# A helical minibinder against GroES

The starting design was an 82-residue minibinder that laid its second and third helices against the bacterial co-chaperonin GroES. All structures and effects on binding described here came from computational prediction, not from laboratory measurement.

Target sequence: MKVVPLGDKLVVKRLESAERTAGGILLPDAARDKPQQGRVLSVGDGRLLPDGTRAALEFNEGDRVVFSNYSGAEVTIDDEKLLILNSDDVLAIVR

Starting binder sequence: SLSVEEQLKVAIKIWGILIKLIEKAGFPPEKARFMRRNAKRRKRKLERILKKGNASKADLKLLRKYQQHSKEVLVLIEEQMQ

On binder helix 2, Phe34 sat among target Glu58, Phe59 and the hydrophobic stretch from Val90 to Ile93. Helix 3 ran across target Leu91 toward Asp33 and Pro35. Basic and polar side chains from both helices gathered around the target's acidic pair, Asp88 and Asp89.

Each candidate was made by substitution in the parent sequence, meaning the best binder design up to that point.

## The target's Ser68 loop and C-terminal strand

The first candidate carried Glu72→Ala on helix 3. The glutamate had rested against target Asp33, Pro35, Ser68 and Leu91, with hydrogen bonds to Ser68 and the backbone of Asn69. Predicted binding was reduced. Alanine reached only target Pro35, and binder Glu79 lost its salt bridge to target Lys34. New contacts elsewhere, including a hydrogen bond from binder His69 to target Ser68, apparently could not replace a side chain that supplied both reach and hydrogen bond acceptors.

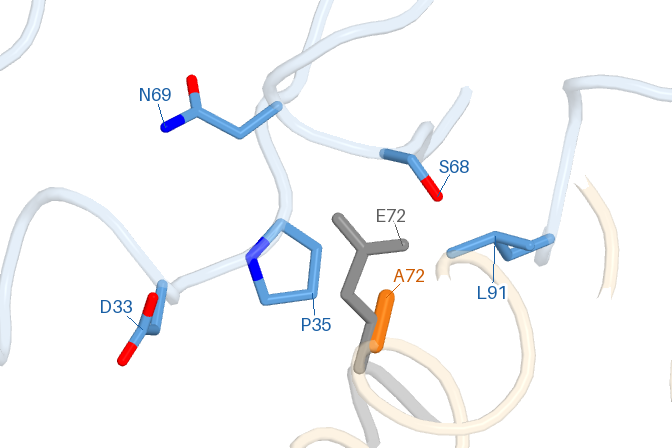
Glu72→Ala, with the old side chain in gray, the new one in orange, and target Asp33, Pro35, Ser68, Asn69 and Leu91 in blue. Dashes in these pictures mark polar contacts in a single prediction; the text counts only contacts that most of the models share.

On helix 2, Lys31→Met replaced a lysine that lay against target Ala92. The modelled interface improved, and this candidate became the parent sequence. Methionine kept that contact and also reached target Val94. A flexible, uncharged side chain probably suited these nonpolar residues better than one ending in a charge that prefers water.

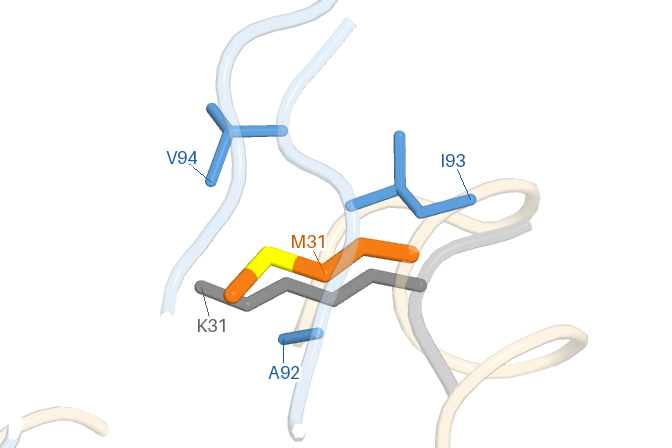
Lys31→Met beside target Ala92, Ile93 and Val94.

The next candidate combined Asn38→Phe, Lys45→Leu, Leu62→Met and Glu72→Ile. Binder Asn38 had no lasting partner, Lys45 and Leu62 grazed target Asp88, and Glu72 held the target's Ser68 loop. Predicted binding was greatly reduced, and the binder could no longer be placed reliably on GroES. Isoleucine cannot make glutamate's side-chain hydrogen bonds, which may have contributed, but its effect could not be separated from the others.

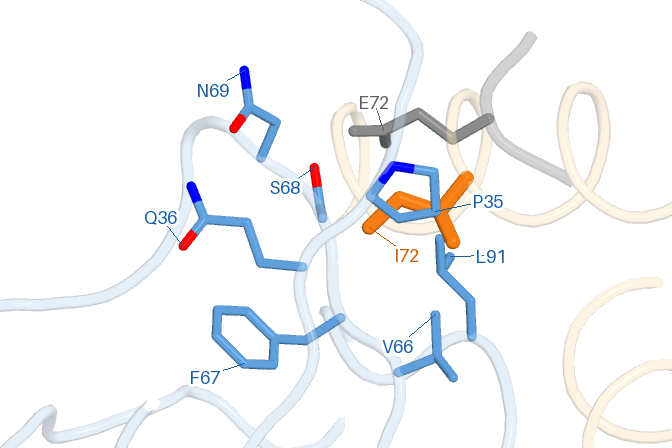
Glu72→Ile, overlaid on the parent's pose, near target Pro35, Val66, Ser68, Asn69 and Leu91.

## Helix 2 and the surroundings of target Glu58

Arg48→Ala shortened a helix 2 side chain that had no persistent contact with GroES. Predicted binding was essentially unchanged, so the parent sequence was kept. Alanine found no partner either, as expected for a position outside the interface.

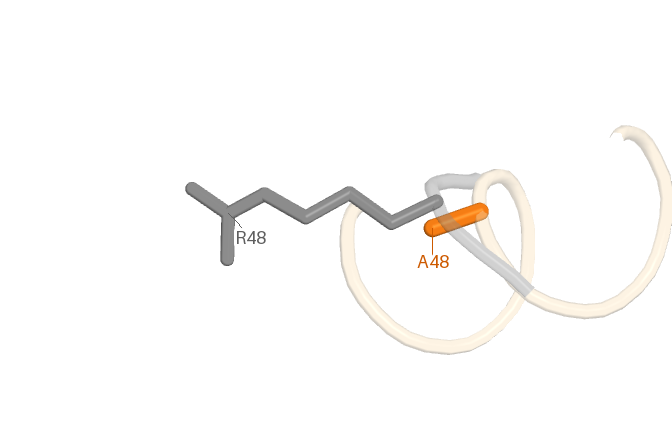
Arg48→Ala, with no target residue near enough to draw.

Arg33→Asp, Asn38→His and Leu60→Val then altered three binder residues, none of which had engaged the target consistently. This candidate was expected to be a stronger binder, and all three substitutions entered the parent sequence. Only His38 gained a contact, a hydrogen bond to target Glu58. Histidine reaches slightly farther than asparagine and can donate to a carboxylate, making it the likeliest contributor, although it was never introduced alone.

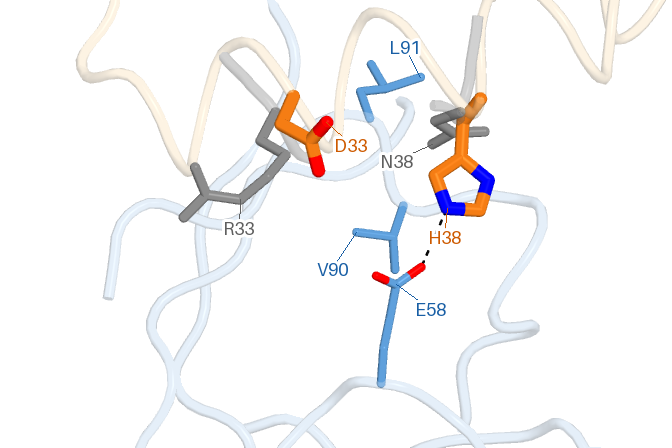
Asn38→His and Arg33→Asp with target Glu58, Val90 and Leu91.

## The binding face of helix 3 and the surrounding scaffold

Lys65→Arg, Gln68→His, Glu72→Ala and Leu76→Gln were made together along helix 3. Lys65 had formed salt bridges with target Asp88 and Asp89, and Gln68 had hydrogen-bonded to target Asp33 and the Arg32 backbone. Glu72 had gripped the target's Ser68 loop, while Leu76 lay on target Pro35 and Val66. The modelled interface deteriorated. Arg65 and Gln76 kept their predecessors' partners, His68 switched to the backbone of target Asn69, and Ala72 retained only target Pro35. Given the first candidate, losing Glu72 was a plausible cause, leaving the effects of the other substitutions uncertain.

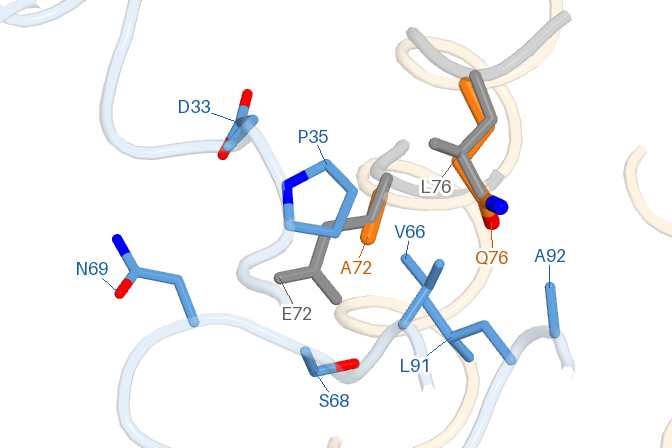
Glu72→Ala and Leu76→Gln near target Asp33, Pro35, Val66, Ser68, Asn69 and Leu91.

Ala11→Asn, Arg48→Ala and Lys57→Glu changed one position on each helix, all without a regular partner on GroES. Predicted binding stayed about level, and none was carried forward. The new residues also stayed clear of the target, which suggested that making the binder more negative at these sites mattered little.

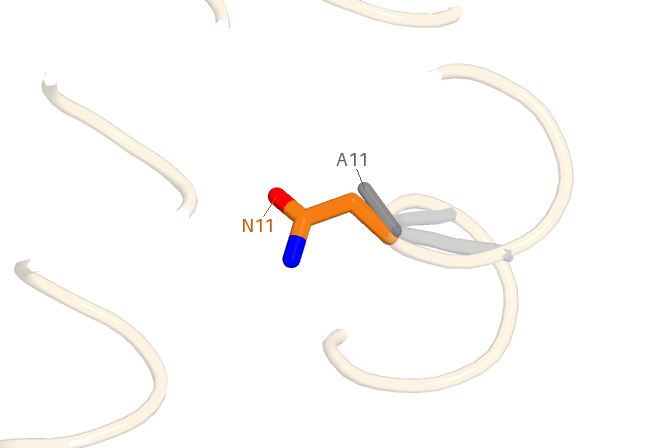
Ala11→Asn, with no target residue within drawing range.

## The hydrophobic patch around target Ala92

Phe34→Trp enlarged the binder ring that sat among target Glu58, Phe59 and Val90 through Ile93. The result was expected to be a weaker binder. Tryptophan kept the hydrophobic partners but no longer lay against target Glu58. In addition, binder His38 lost its hydrogen bond to that glutamate, and Met31 came away from target Ala92. The bulkier double ring probably disturbed the fit of its neighbors.

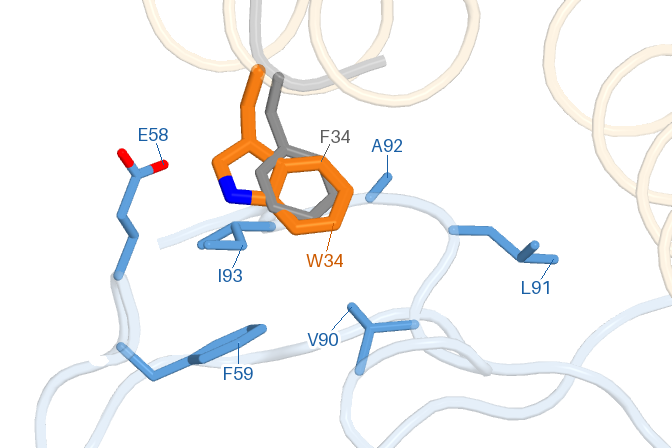
Phe34→Trp among target Glu58, Phe59, Val90, Leu91, Ala92 and Ile93.

Another candidate joined Met31→Phe, Lys65→Glu and Leu76→Phe. Met31 had covered target Ala92 and Val94, Lys65 had paired with target Asp88 and Asp89, and Leu76 had touched target Pro35 and Val66. The modelled interface deteriorated severely, leaving no dependable bound arrangement. A glutamate facing the aspartates would likely be repelled, and the rigid rings may have crowded their sites, but neither explanation was tested separately.

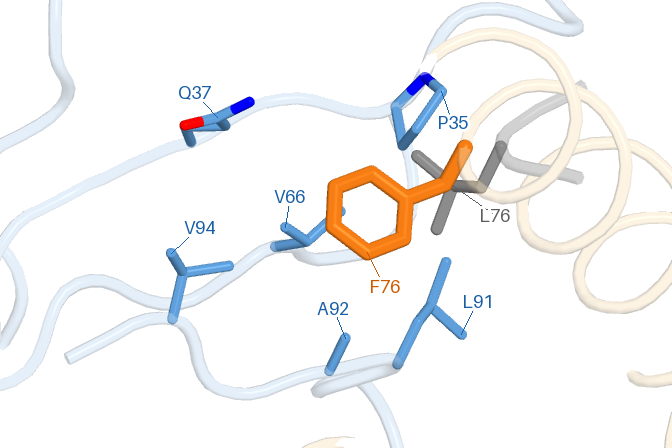
Leu76→Phe with target Pro35, Gln37, Val66, Leu91, Ala92 and Val94.

## The target's acidic pair and neighboring Ser68 loop

Arg41→Met replaced a helix 2 arginine that formed a salt bridge with target Asp88. There was no appreciable change in predicted binding, and the parent sequence kept its arginine. Methionine only brushed the aspartate, while binder Gln68 gained a contact with target Tyr70. This salt bridge seemed dispensable, perhaps because binder Arg42, Lys65 and Tyr66 still engaged the same aspartate.

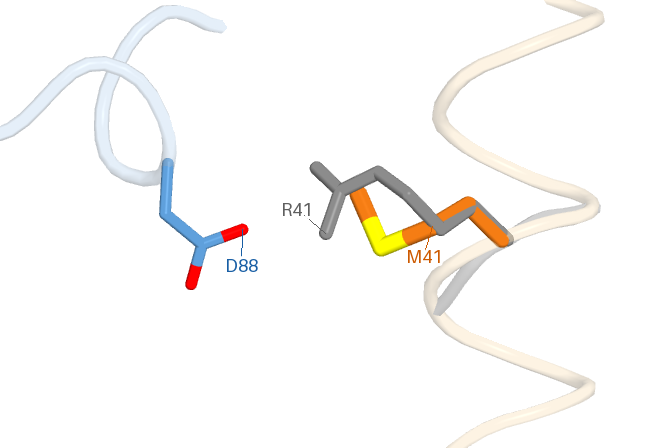
Arg41→Met beside target Asp88.

His38→Asn, Arg41→Thr and His69→Gln came next. His38 had bonded to target Glu58 and Arg41 to target Asp88, while His69 had hydrogen-bonded to target Asp89 and leaned on Leu91. Together the substitutions reduced predicted binding. Asn38 merely skimmed target Glu58 and Val90, and Thr41 had no stable partner. Gln69 stayed on target Leu91 but moved its hydrogen bond to the Asp88 backbone. Since position 41 had tolerated methionine, the lost histidine bonds were the likelier cause, though threonine's poor helix-forming tendency may also have mattered.

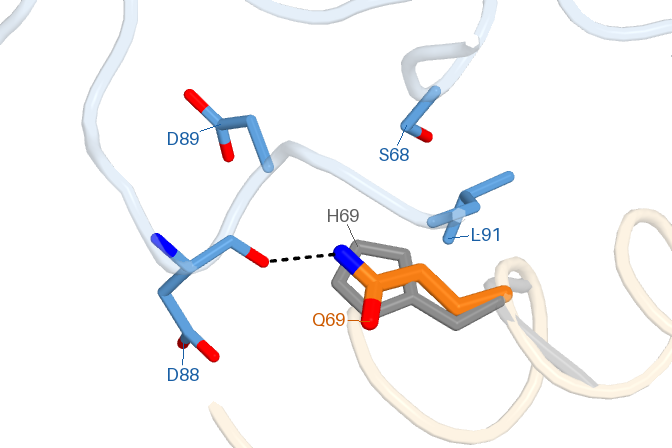
His69→Gln with target Ser68, Asp88, Asp89 and Leu91.

A further candidate carried Met35→Ile, Arg41→Tyr, Arg42→Glu and Glu72→Met. Met35 had touched target Ala92, and Arg41 had paired with target Asp88. Arg42 had hydrogen-bonded to the backbone of target Asp88 and Val90, and Glu72 to the target's Ser68 loop. This was expected to be a much weaker binder. Ile35 kept its contact, but Tyr41 and Glu42 scarcely reached target Asp88, and binder His38 shifted from target Glu58 toward Val90. Met72 preserved glutamate's packing without its hydrogen bonds. Lost polar contacts on both helices, plus a negative charge near the acidic pair, probably acted together.

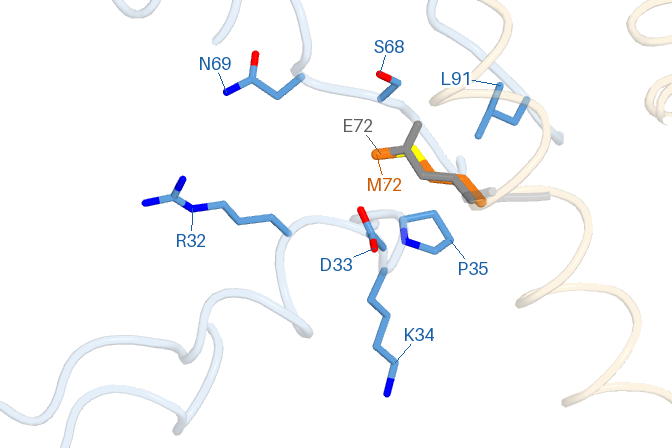
Glu72→Met near target Asp33, Pro35, Ser68, Asn69 and Leu91.

Glu72→Ala was then made alone in the current parent sequence, where the glutamate still spanned target Asp33, Pro35, Leu91 and the Ser68 loop. Predicted binding was again reduced. Alanine touched only target Pro35, and binder Gln68 lost its hydrogen bond to target Asp33. The gains made elsewhere had evidently not relieved the need for this glutamate.

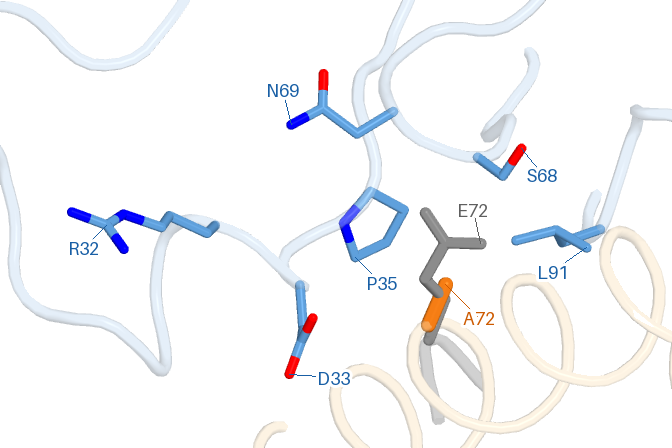
Glu72→Ala with target Arg32, Asp33, Pro35, Ser68, Asn69 and Leu91.

Met31→Ile, Arg41→Met, Tyr66→Trp and Glu79→Gln were spread across both contact helices. Met31 had lain on target Ala92 and Val94, and Glu79 was by now only marginally touching target Lys34. Target Asp88 had received a salt bridge from Arg41, and both packing and a hydrogen bond from Tyr66. The modelled interface deteriorated sharply. Ile31 kept only target Val94, Met41 and Trp66 had no lasting contacts, and Gln79 remained marginal. Binder Arg42 also lost its bond to the target's Val90 backbone. Because Arg41→Met alone had been neutral, suspicion fell on the missing tyrosine and the shorter, branched residue at position 31.

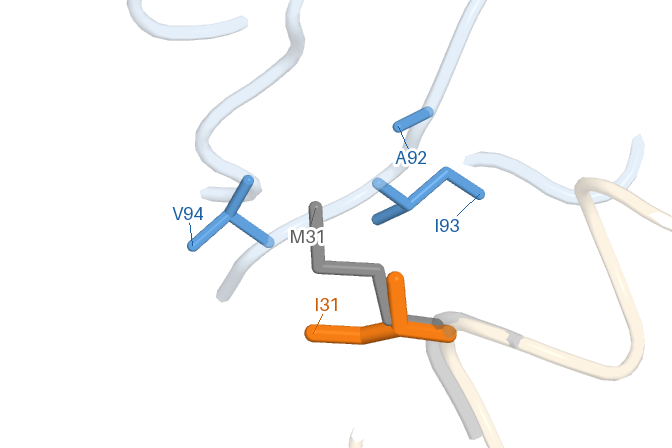
Met31→Ile beside target Ala92, Ile93 and Val94.

## Helix 1 and the aromatic site beside target Phe59

Ile19→Val trimmed a helix 1 residue that made no sustained contact with GroES. Predicted binding was much the same, and the substitution was not retained. Valine likewise stayed off the target, and the scaffold apparently tolerated the loss of one carbon.

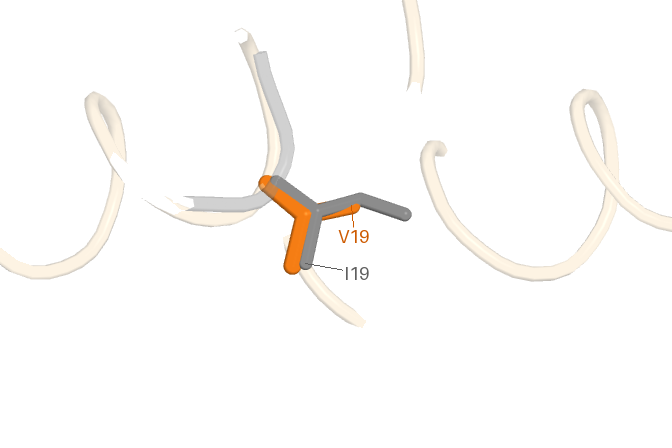
Ile19→Val, with no target residue close enough to appear.

Val10→Ala, Phe34→Tyr, Asp59→Glu and Glu78→Lys were tried together. Of the original residues, only Phe34 had engaged the target, at Glu58, Phe59 and Val90 through Ile93. Predicted binding improved, and all four substitutions were kept. Tyr34 preserved all of phenylalanine's packing and added a hydrogen bond to the backbone of target Val90, while the other three remained outside the interface. Tyrosine offers a hydroxyl without tryptophan's width, so it was the most plausible source of the gain, though no candidate isolated it.

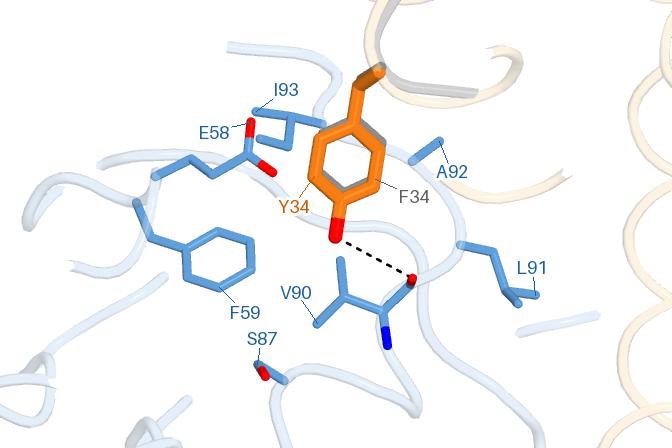
Phe34→Tyr among target Glu58, Phe59, Ser87 and Val90 through Ile93.

## The interface as a whole

That candidate was the best overall. Its interface was predicted with confidence, and it was expected to be a much stronger binder than the starting design. It carried Val10→Ala, Lys31→Met, Arg33→Asp, Phe34→Tyr, Asn38→His, Asp59→Glu, Leu60→Val and Glu78→Lys.

Final binder sequence: SLSVEEQLKAAIKIWGILIKLIEKAGFPPEMADYMRRHAKRRKRKLERILKKGNASKAEVKLLRKYQQHSKEVLVLIKEQMQ

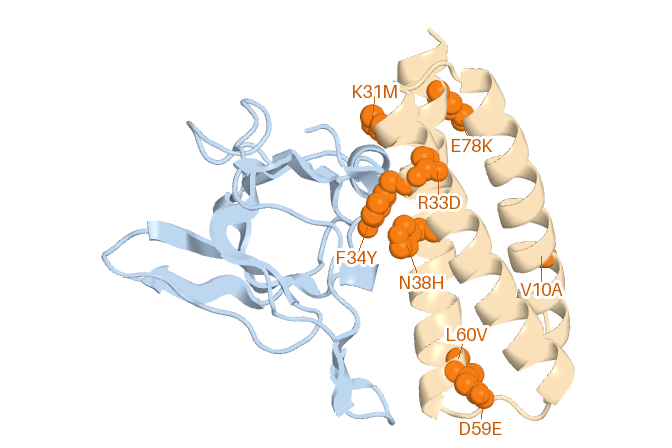
The final complex, with GroES in pale blue, the binder in pale orange, and side chains that differ from the start as orange spheres.

On binder helix 2, the predictions favored flexible, nonpolar methionine at position 31, over target Ala92 and Val94, and a single aromatic ring at position 34. Tyrosine there and histidine at position 38 each added a hydrogen bond, though both were supported only by combined substitutions. On helix 3, the clearest preference was for glutamate at position 72, long enough to pack and able to hydrogen-bond to the target's Ser68 loop. The favored designs also surrounded target Asp88 and Asp89 with positive charges and hydrogen bond donors, namely binder Arg42, Lys65, Tyr66 and His69, whereas Arg41 could give way to methionine.

The predictions argued against tryptophan at position 34 and against removing the carboxylate at position 72. Less directly, they disfavored acidic residues at positions 42 and 65, facing the target's aspartates. Substitutions confined to positions outside the interface left predicted binding about the same.